# Editing a minibinder against a loop-rich site on lysozyme

Loops pose a particular chemical problem for a binder. They expose backbone amides and carbonyls that must give up water on binding, and their glycines offer no side chain to grip. This site on lysozyme consisted mostly of loops, mixing glycines with polar and charged residues and an isoleucine.

Target sequence: MQPLTAAQRCSSIIEYAINPAMALLPPKMTSDKAIAILLAIGLQESRLTHRKQIGGPAKSFLQFESGGGVKGVMTHSASSASAQSLCKALAVPFDRAAIFQAMEFNDVLAFGLGRLLLYTDPKALPEIGDTQAAWDLYQRVWRPGKPHRQTWDELYAVACKVVAS

Starting minibinder, 78 residues: MDKETILKLIEEYSDDPEKLQEIMHEILQEEVKKILGEEGLKKLAEKYRGKGHSALFYEDDFEEFIEELKKELEKKEK

Modelled complex:
């Protein structure tokens, strides 16, 4: 059996996780720009293949931490109400430990939380194809411990191409 | 799995770091935890990957992590 390509994983994630997550959020949060950046971050953080971290606590394809992104989405004034609605729709208690445990294998929850985390940033989402603006957003919001720009350009390009097809 | 078997697998895939990292994700991480403890693996991974949240080590960092892991597994205990 042949493994899926990065583009095929992106297409699968759009259909089975991102689109359902966007449907549970305010309509204004849905855009191709949001989908492209979510896919790029997922590819960069986990290649969209791993939901756990070697020797660390991060979970999901977007590699959230309980005291980081989960707490941030739950408590930020821009995202808190939508996070409550998302969790209710997915039958997940609005409790940090419950959310963090659930998001490892509930990809709809994970990408919904990812979209809400992006929503806490005050800048407009990058235009599709603006690799530098997308990198800057990723760094501001995800704050990777060791930024690895060498892979970002290719992975963001994959995400943009999938969204345009 | 005992530490000799872990070391043999690491050596078997030593020329394919990408495949070795996949095997670490899927198989070896849990076996290494049994030997080094959860905190031991965490400290080692944080030293070379950093305290970030990426699921992956990038190429240079992973090679350094593996070399130190081999040393830790080869240490004699009391």
């Amino acid at each position: 059996m042949q493994p899926l390509t990065a583009a095929q994983r992106c297409s699968s994630i759009i259909e089975y996780a991102i689109n359902p997550a966007m449907a549970l959020l305010p309509p204004k949060m849905t855009s191709d720009k949001a989908i492209a950046i979510l896919l790029a971050i997922g590819l960069q953080e986990s290649r969209l293949t791993h939901r756990k971290q070697i020797g660390g606590p991060a979970k999901s394809f977007l590699q959230f931490e309980s005291g980081g992104g989960v707490k941030g989405v739950m408590t930020h004034s821009a995202s808190s109400a939508s996070a409550q609605s998302l969790c209710k729709a997915l039958a997940v208690p609005f409790d940090r430990a419950a959310i963090f445990q659930a998001m490892e294998f509930n990809d709809v929850l994970a990408f919904g939380l990812g979209r809400l985390l992006l929503y806490t940033d005050p800048k407009a989402l990058p235009e599709i194809g603006d690799t530098q603006a997308a990198w800057d957003l990723y760094q501001r919001v995800w704050r990777p411990g060791k930024p690895h720009r060498q892979t970002w350009d290719e992975l963001y390009a994959v995400a943009c191409k999938v969204v345009a097809s | 799995m005992d530490k000799e078997t872990i070391l043999k697998l690491i050596e078997e895939y030593s020329d394919d770091p990408e495949k070795l990292q996949e095997i670490m994700h899927e198989i070896l991480q849990e076996e290494v935890k049994k030997i080094l403890g959860e905190e031991g693996l965490k400290k080692l991974a944080e030293k070379y990957r950093g305290k970030g949240h990426s699921a992956l080590f990038y190429e240079d960092d992973f090679e350094e992590f593996i070399e130190e892991l081999k040393k830790e597994l080869e240490k004699k205990e009391k």

All structures and changes in binding described here were predicted, and none was measured. Each mutant was made from the best design so far, called the parent, and compared with it.

## R49->T + F57->Y

Should R49->T + F57->Y be adopted, the target was predicted to be held far more weakly. The mutant could not be placed reliably, so its contacts were unknown. In the parent, binder R49 lay along target Q53 and hydrogen-bonded to the backbone of target I54, while binder F57 rested against I54. Threonine was probably too short to replace arginine, and tyrosine may have brought a hydroxyl into a nonpolar contact.

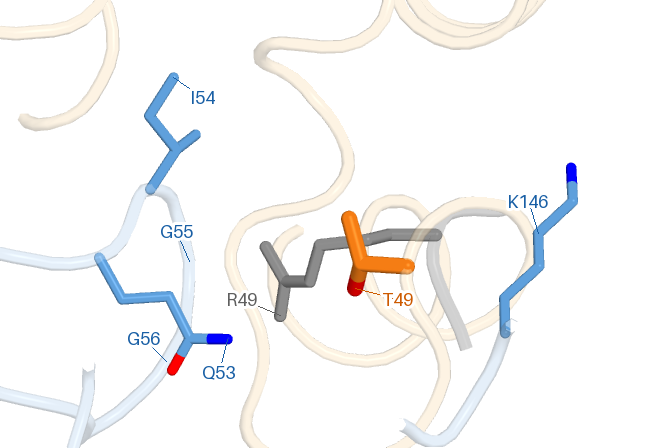
R49->T near target Q53, I54 and G55, with the old side chain gray, the new one orange and target residues blue. The close-ups each come from a single predicted structure, whose polar contacts are dashed; the text goes by what most predictions agree on, which may be fewer bonds.

## L41->E + D61->E

For this binder, L41->E + D61->E was expected to hinder binding severely. No dependable arrangement emerged. L41, in binder helix 3, had covered target G55, where a carboxylate would pay to shed water. D61, in binder helix 4, had formed a salt bridge with target K146; glutamate kept the charge but may have misplaced it.

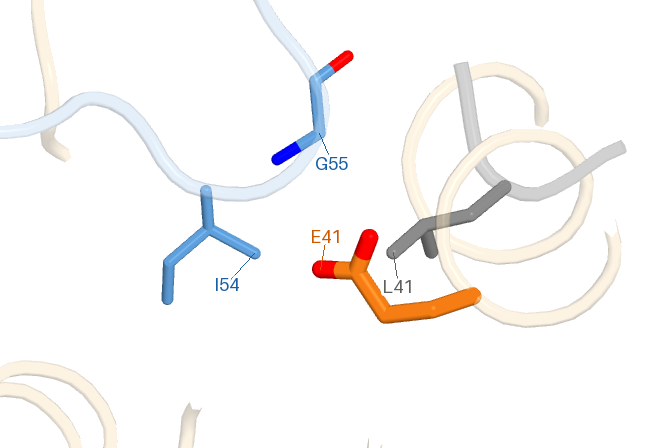
L41->E beside target I54 and G55.

## Q29->E + D61->N

The predicted effect of Q29->E + D61->N on affinity was strongly detrimental. The binder's position was left uncertain. One edit put a charge where Q29, in binder helix 2, had touched the hydrophobic target I54. The other removed the charge that paired with target K146. Either could explain the loss.

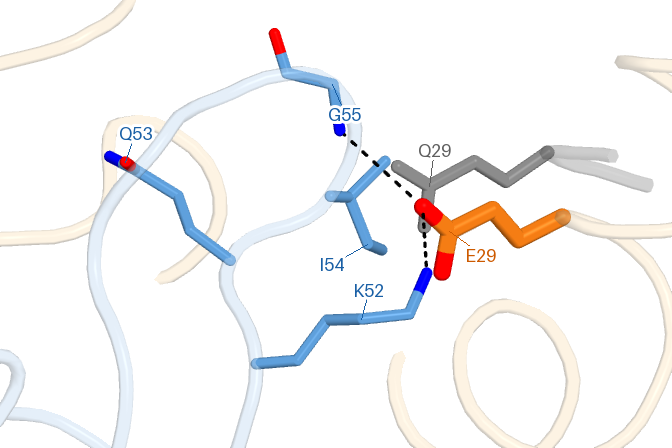
Q29->E with target K52, Q53, I54 and G55.

## A45->M + Y58->K

Carrying A45->M + Y58->K, the modelled complex appeared much less stable than the parent's. It had no trustworthy geometry. Binder A45 had only grazed target I54 and G55, and methionine may have crowded that gap. Y58, in the binder's loop, had hydrogen-bonded to the backbone of target Q44 and leaned on target H148 and T151. Lysine offered no ring for that surface.

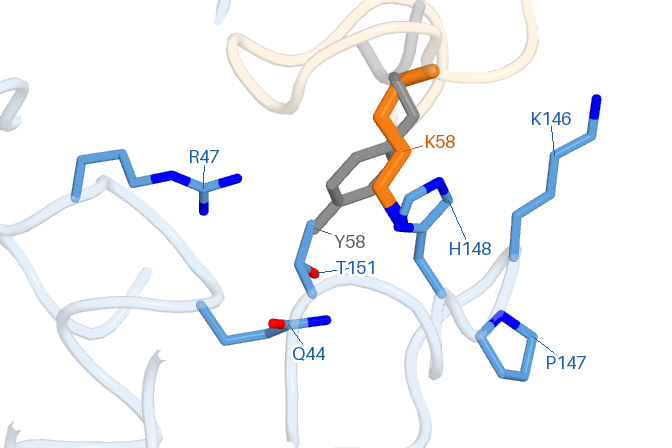
Y58->K laid onto the parent's pose, near target Q44, H148 and T151.

## H25->Q + Y58->H

H25->Q + Y58->H yielded a binder predicted to grip the target about as firmly as the parent. Binder Q25 kept histidine's contact with target H50 and traded target I54 for K52, hydrogen-bonding to its backbone. Binder H58 gave up target Q44 and T151 but stayed against H148 and hydrogen-bonded to it. Elsewhere, binder Q29 exchanged target I54 for the Q53 backbone, and the salt bridge from binder E30 to target K52 disappeared. Gains and losses seemed to cancel, and the parent was retained.

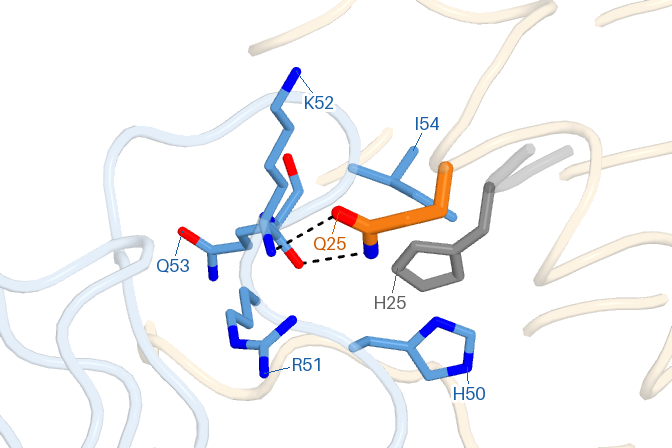
H25->Q among target H50, K52 and I54.

## M24->L + Y48->D

With M24->L + Y48->D, the computed hold on the target became far looser. No binding mode was convincing. Binder M24 had rested on target I54, and branched leucine may have fitted less well than flexible methionine. Binder Y48 had only brushed target K146, so its contacts said little about the cost of aspartate.

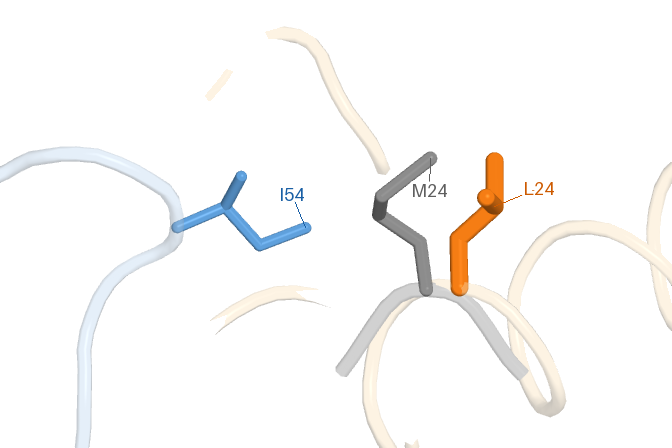
M24->L laid onto the parent's pose, beside target I54.

## R49->Y + K51->E

Were R49->Y + K51->E adopted, the target was expected to be held much more weakly. The mutant's placement was unreliable. Binder K51 had no lasting target contact, so suspicion fell on R49, whose reach to the target I54 backbone a rigid ring would struggle to copy. The charge reversal could still have contributed.

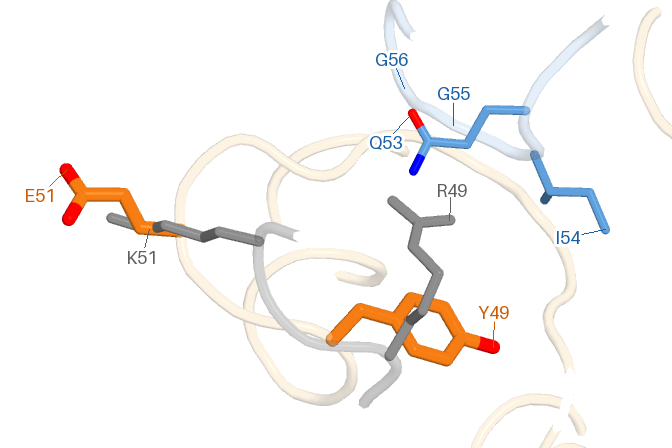
R49->Y + K51->E laid onto the parent's pose, with target Q53, I54, G55 and G56.

## Q21->L + Q29->K

In this binder, Q21->L + Q29->K was predicted to hinder binding greatly. The complex remained poorly defined. Both glutamines had faced target I54 from binder helix 2, Q21 only marginally. Leucine would ordinarily suit an isoleucine neighbour, which made the new charge at binder position 29 the likelier problem.

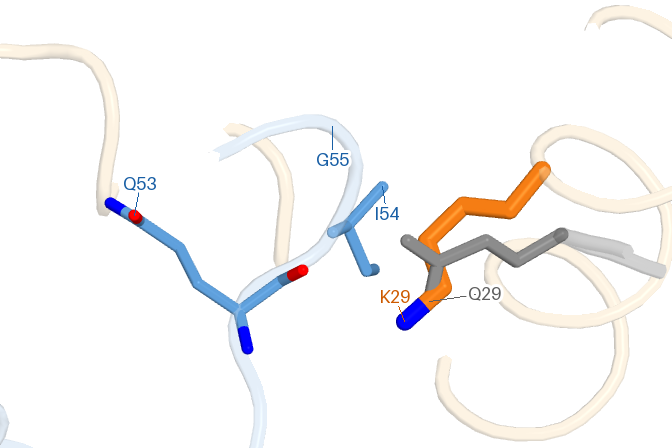
Q29->K laid onto the parent's pose, near target Q53, I54 and G55.

## H53->S + L56->F

The expected effect of H53->S + L56->F on affinity was beneficial. Both edits lay in the binder's loop. S53 kept histidine's hydrogen bonds to target E45 and Q53, the latter through its own backbone, while letting go of target E65 and W142. F56 covered target S46 and R47, as leucine had, and also reached E45.

Binder Q21 settled against target I54, binder A45 met target G55, and binder A55 gained a backbone-to-backbone hydrogen bond with target I54. A smaller polar residue and a broader ring may together have seated the loop better. This mutant became the parent.

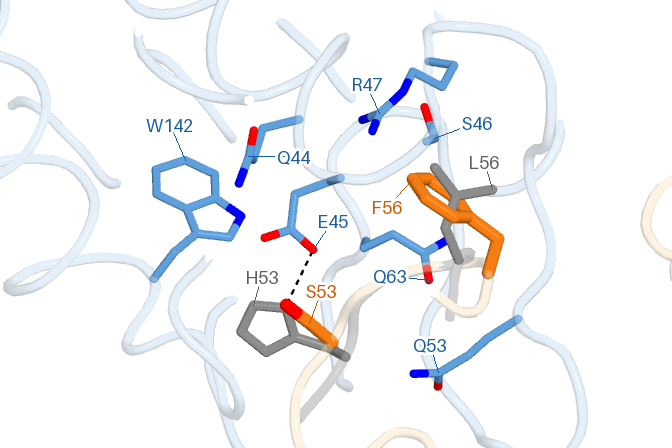
H53->S + L56->F with target E45, S46, R47, Q53 and W142.

## S53->K + D61->H

With S53->K + D61->H, the predicted complex appeared far less stable than the parent's. Binder K53 lost serine's hydrogen bonds and merely skimmed its surroundings, including the acidic target E45 and E65. Binder H61 lost the salt bridge to target K146. Backbone hydrogen bonds from binder Y48 to target K146 and binder S54 to target E45 also went. Nearby opposite charges apparently did not compensate for well-placed polar groups.

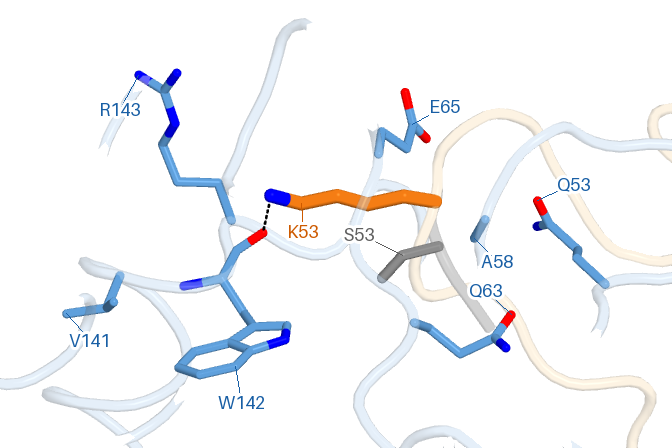
S53->K among target Q53, E65, W142 and R143.

## K42->Y + Y48->S

K42->Y + Y48->S gave a binder expected to grip the target more firmly than the parent. Binder K42 had scarcely reached target G55, whereas Y42 spread over G55, G56 and P57 and hydrogen-bonded to the G56 backbone. A flat ring plausibly suited this exposed glycine and proline surface. Binder S48 kept the backbone hydrogen bond to target K146, which needed no particular side chain.

Elsewhere, binder E22 bonded to target H50, binder Q29 bonded to the target Q53 backbone, and binder F65 met target I54. Both edits were carried forward.

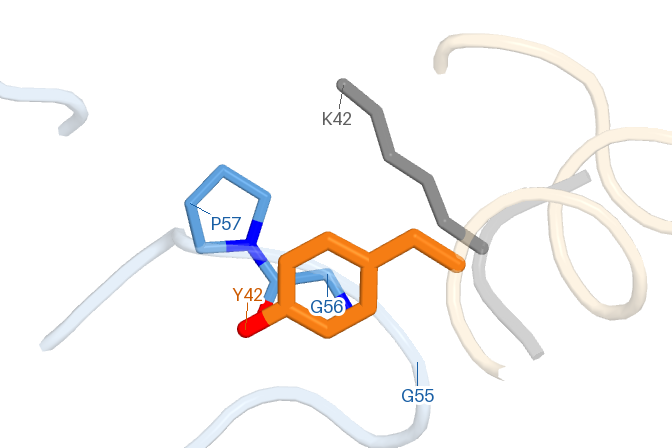
K42->Y beside target G55, G56 and P57.

## Y42->I + F57->V

After Y42->I + F57->V, the modelled hold on the target was much looser. No credible pose was found. Isoleucine lacked the flat face and hydroxyl that binder Y42 had presented to the target's G55 to P57 stretch. Valine was probably too short to fill the space of binder F57 beside target I54.

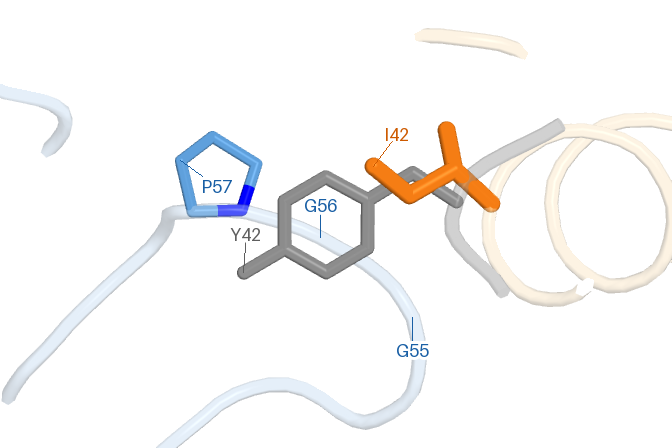
Y42->I with target G55, G56 and P57.

## E30->R + R49->F

Should E30->R + R49->F be adopted, the target was predicted to be held far more weakly. Where the mutant would sit was unclear. Reversing binder E30 replaced a salt bridge to target K52 with likely repulsion. Phenylalanine's side chain could not donate the hydrogen bonds that binder R49 now made to the backbone of target I54 and G55.

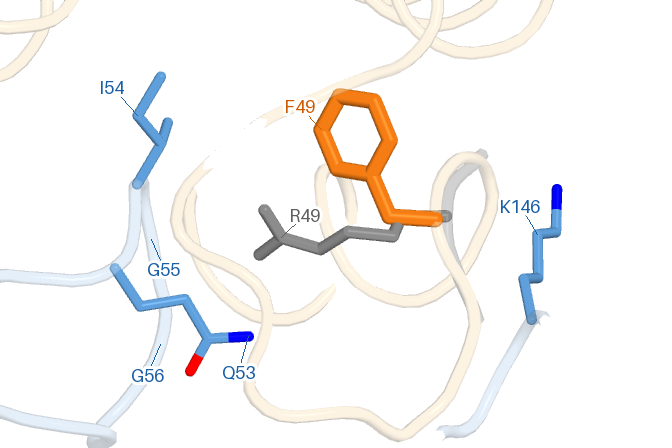
R49->F near target Q53, I54 and G55.

## Q29->R + A55->G

For this binder, Q29->R + A55->G was computed to hinder binding badly. The interface could not be modelled with confidence. Binder Q29 had hydrogen-bonded to the backbone of target Q53 and G55, a fit that a longer, charged arginine might spoil. Binder A55 had nestled against target S46 and Q63, its backbone bonding to target E45, I54 and Q63. Glycine removed the methyl group and probably loosened that backbone.

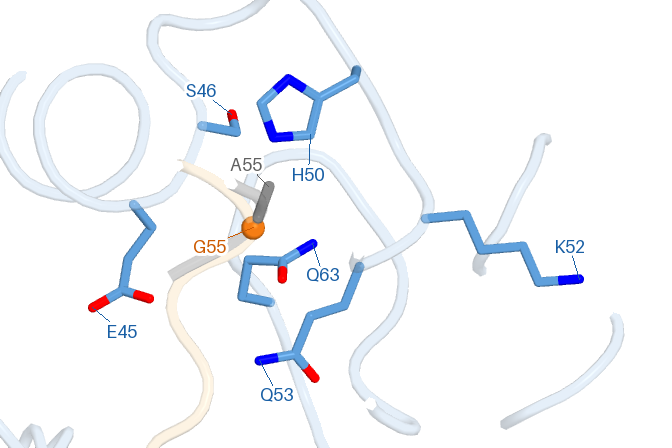
A55->G among target E45, S46, Q53 and Q63.

## H25->L + F57->M

The modelled effect of H25->L + F57->M on affinity was beneficial. Binder H25 had touched target H50 and I54; L25 also lay against K52 and Q53, presumably fitting their nonpolar portions. Binder M57 made only a glancing contact with target I54, which suggested, without proving, that leucine supplied the gain. The hydrogen bond to target H50 passed from binder E22 to E26, and binder Y42 lost its bond to target G56. This mutant became the parent.

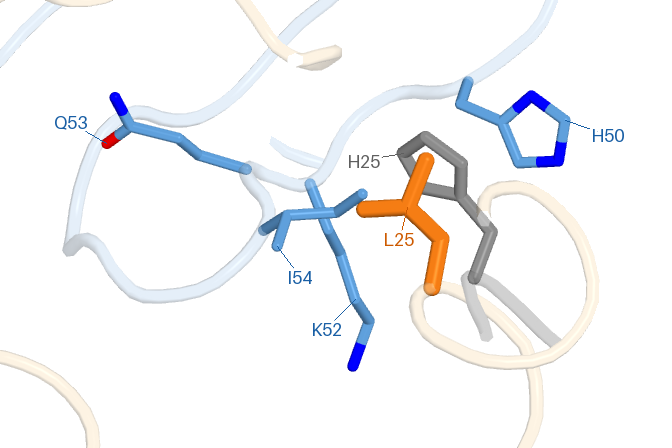
H25->L with target H50, K52, Q53 and I54.

## R49->E + F56->V

Carrying R49->E + F56->V, the computed complex appeared much less stable than the parent's. Binder E49 abandoned target Q53, I54 and G55 and only brushed target K146; a carboxylate cannot donate hydrogen bonds to backbone carbonyls. Binder V56 kept target R47 but lost S46 and H50, which phenylalanine had covered. Closer contact between binder M57 and target I54 did not make up the difference.

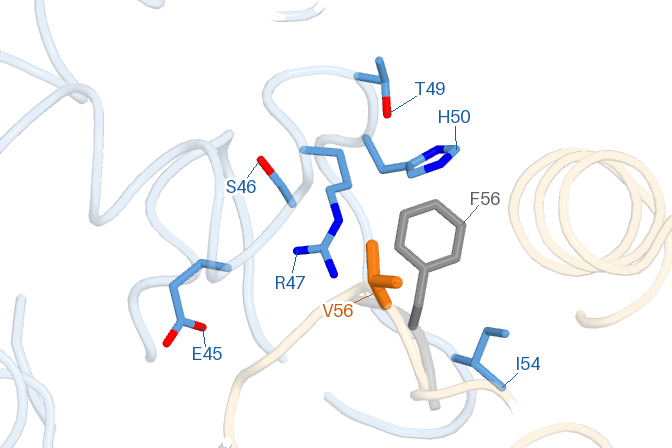
F56->V near target S46, R47 and H50.

## E22->R + G52->A

E22->R + G52->A yielded a binder predicted to grip the target less firmly than the parent. Binder E22 had rested against target H50, which R22 hardly reached. Binder A52 kept glycine's backbone hydrogen bond to target Q53, though its methyl group may have strained the loop. Binder E26 and S54 gained contacts with target H50 and E45, respectively, so the contacts explained the loss only partly.

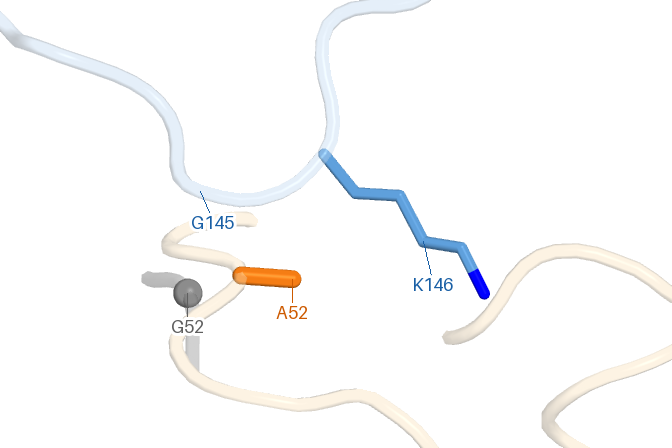
G52->A beside target G145 and K146.

## The resulting design

The best design carried H25->L + K42->Y + Y48->S + H53->S + L56->F + F57->M. It was predicted to bind far better than the start, with a confidently modelled interface.

Final sequence: MDKETILKLIEEYSDDPEKLQEIMLEILQEEVKKILGEEGLYKLAEKSRGKGSSAFMYEDDFEEFIEELKKELEKKEK

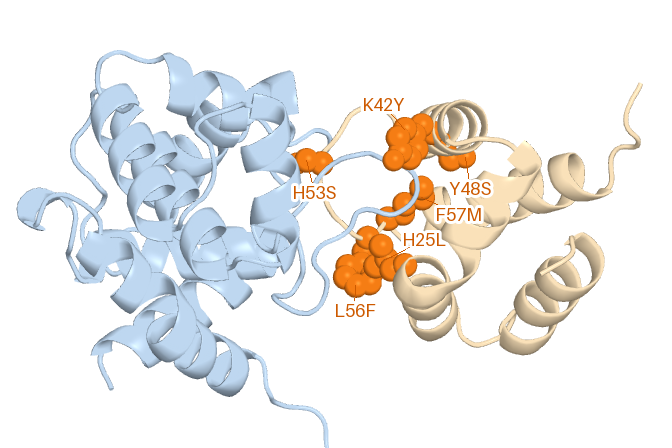
The final complex, with the target pale blue, the binder pale orange and side chains that differ from the start as orange spheres.

## What this target wants from a binder

The predictions favored enclosing the target loop from H50 to P57. Nonpolar side chains at binder M24, L25 and F65 met target I54, while binder L41, small A45 and flat Y42 covered the glycines and proline. Binder R49 and neutral Q29 supplied hydrogen bonds to the loop's backbone. Every mutant replacing either fared far worse, although edits always came in pairs and none was isolated.

In the binder's own loop, the predictions favored compact residues from G52 to A55, whose backbone bonded to the target, with serine at 53 for target E45. A large aromatic at binder 56 suited target S46, R47 and H50. A ring at binder 58, tyrosine or histidine, suited target H148, and binder D61 paired with target K146.

The predictions argued against new charges at binder positions 29, 41, 53 and 58, against short branched residues at 42, 56 and 57, and against glycine at 55. Even conservative replacements of binder M24 or D61 appeared only in mutants predicted to bind far more weakly.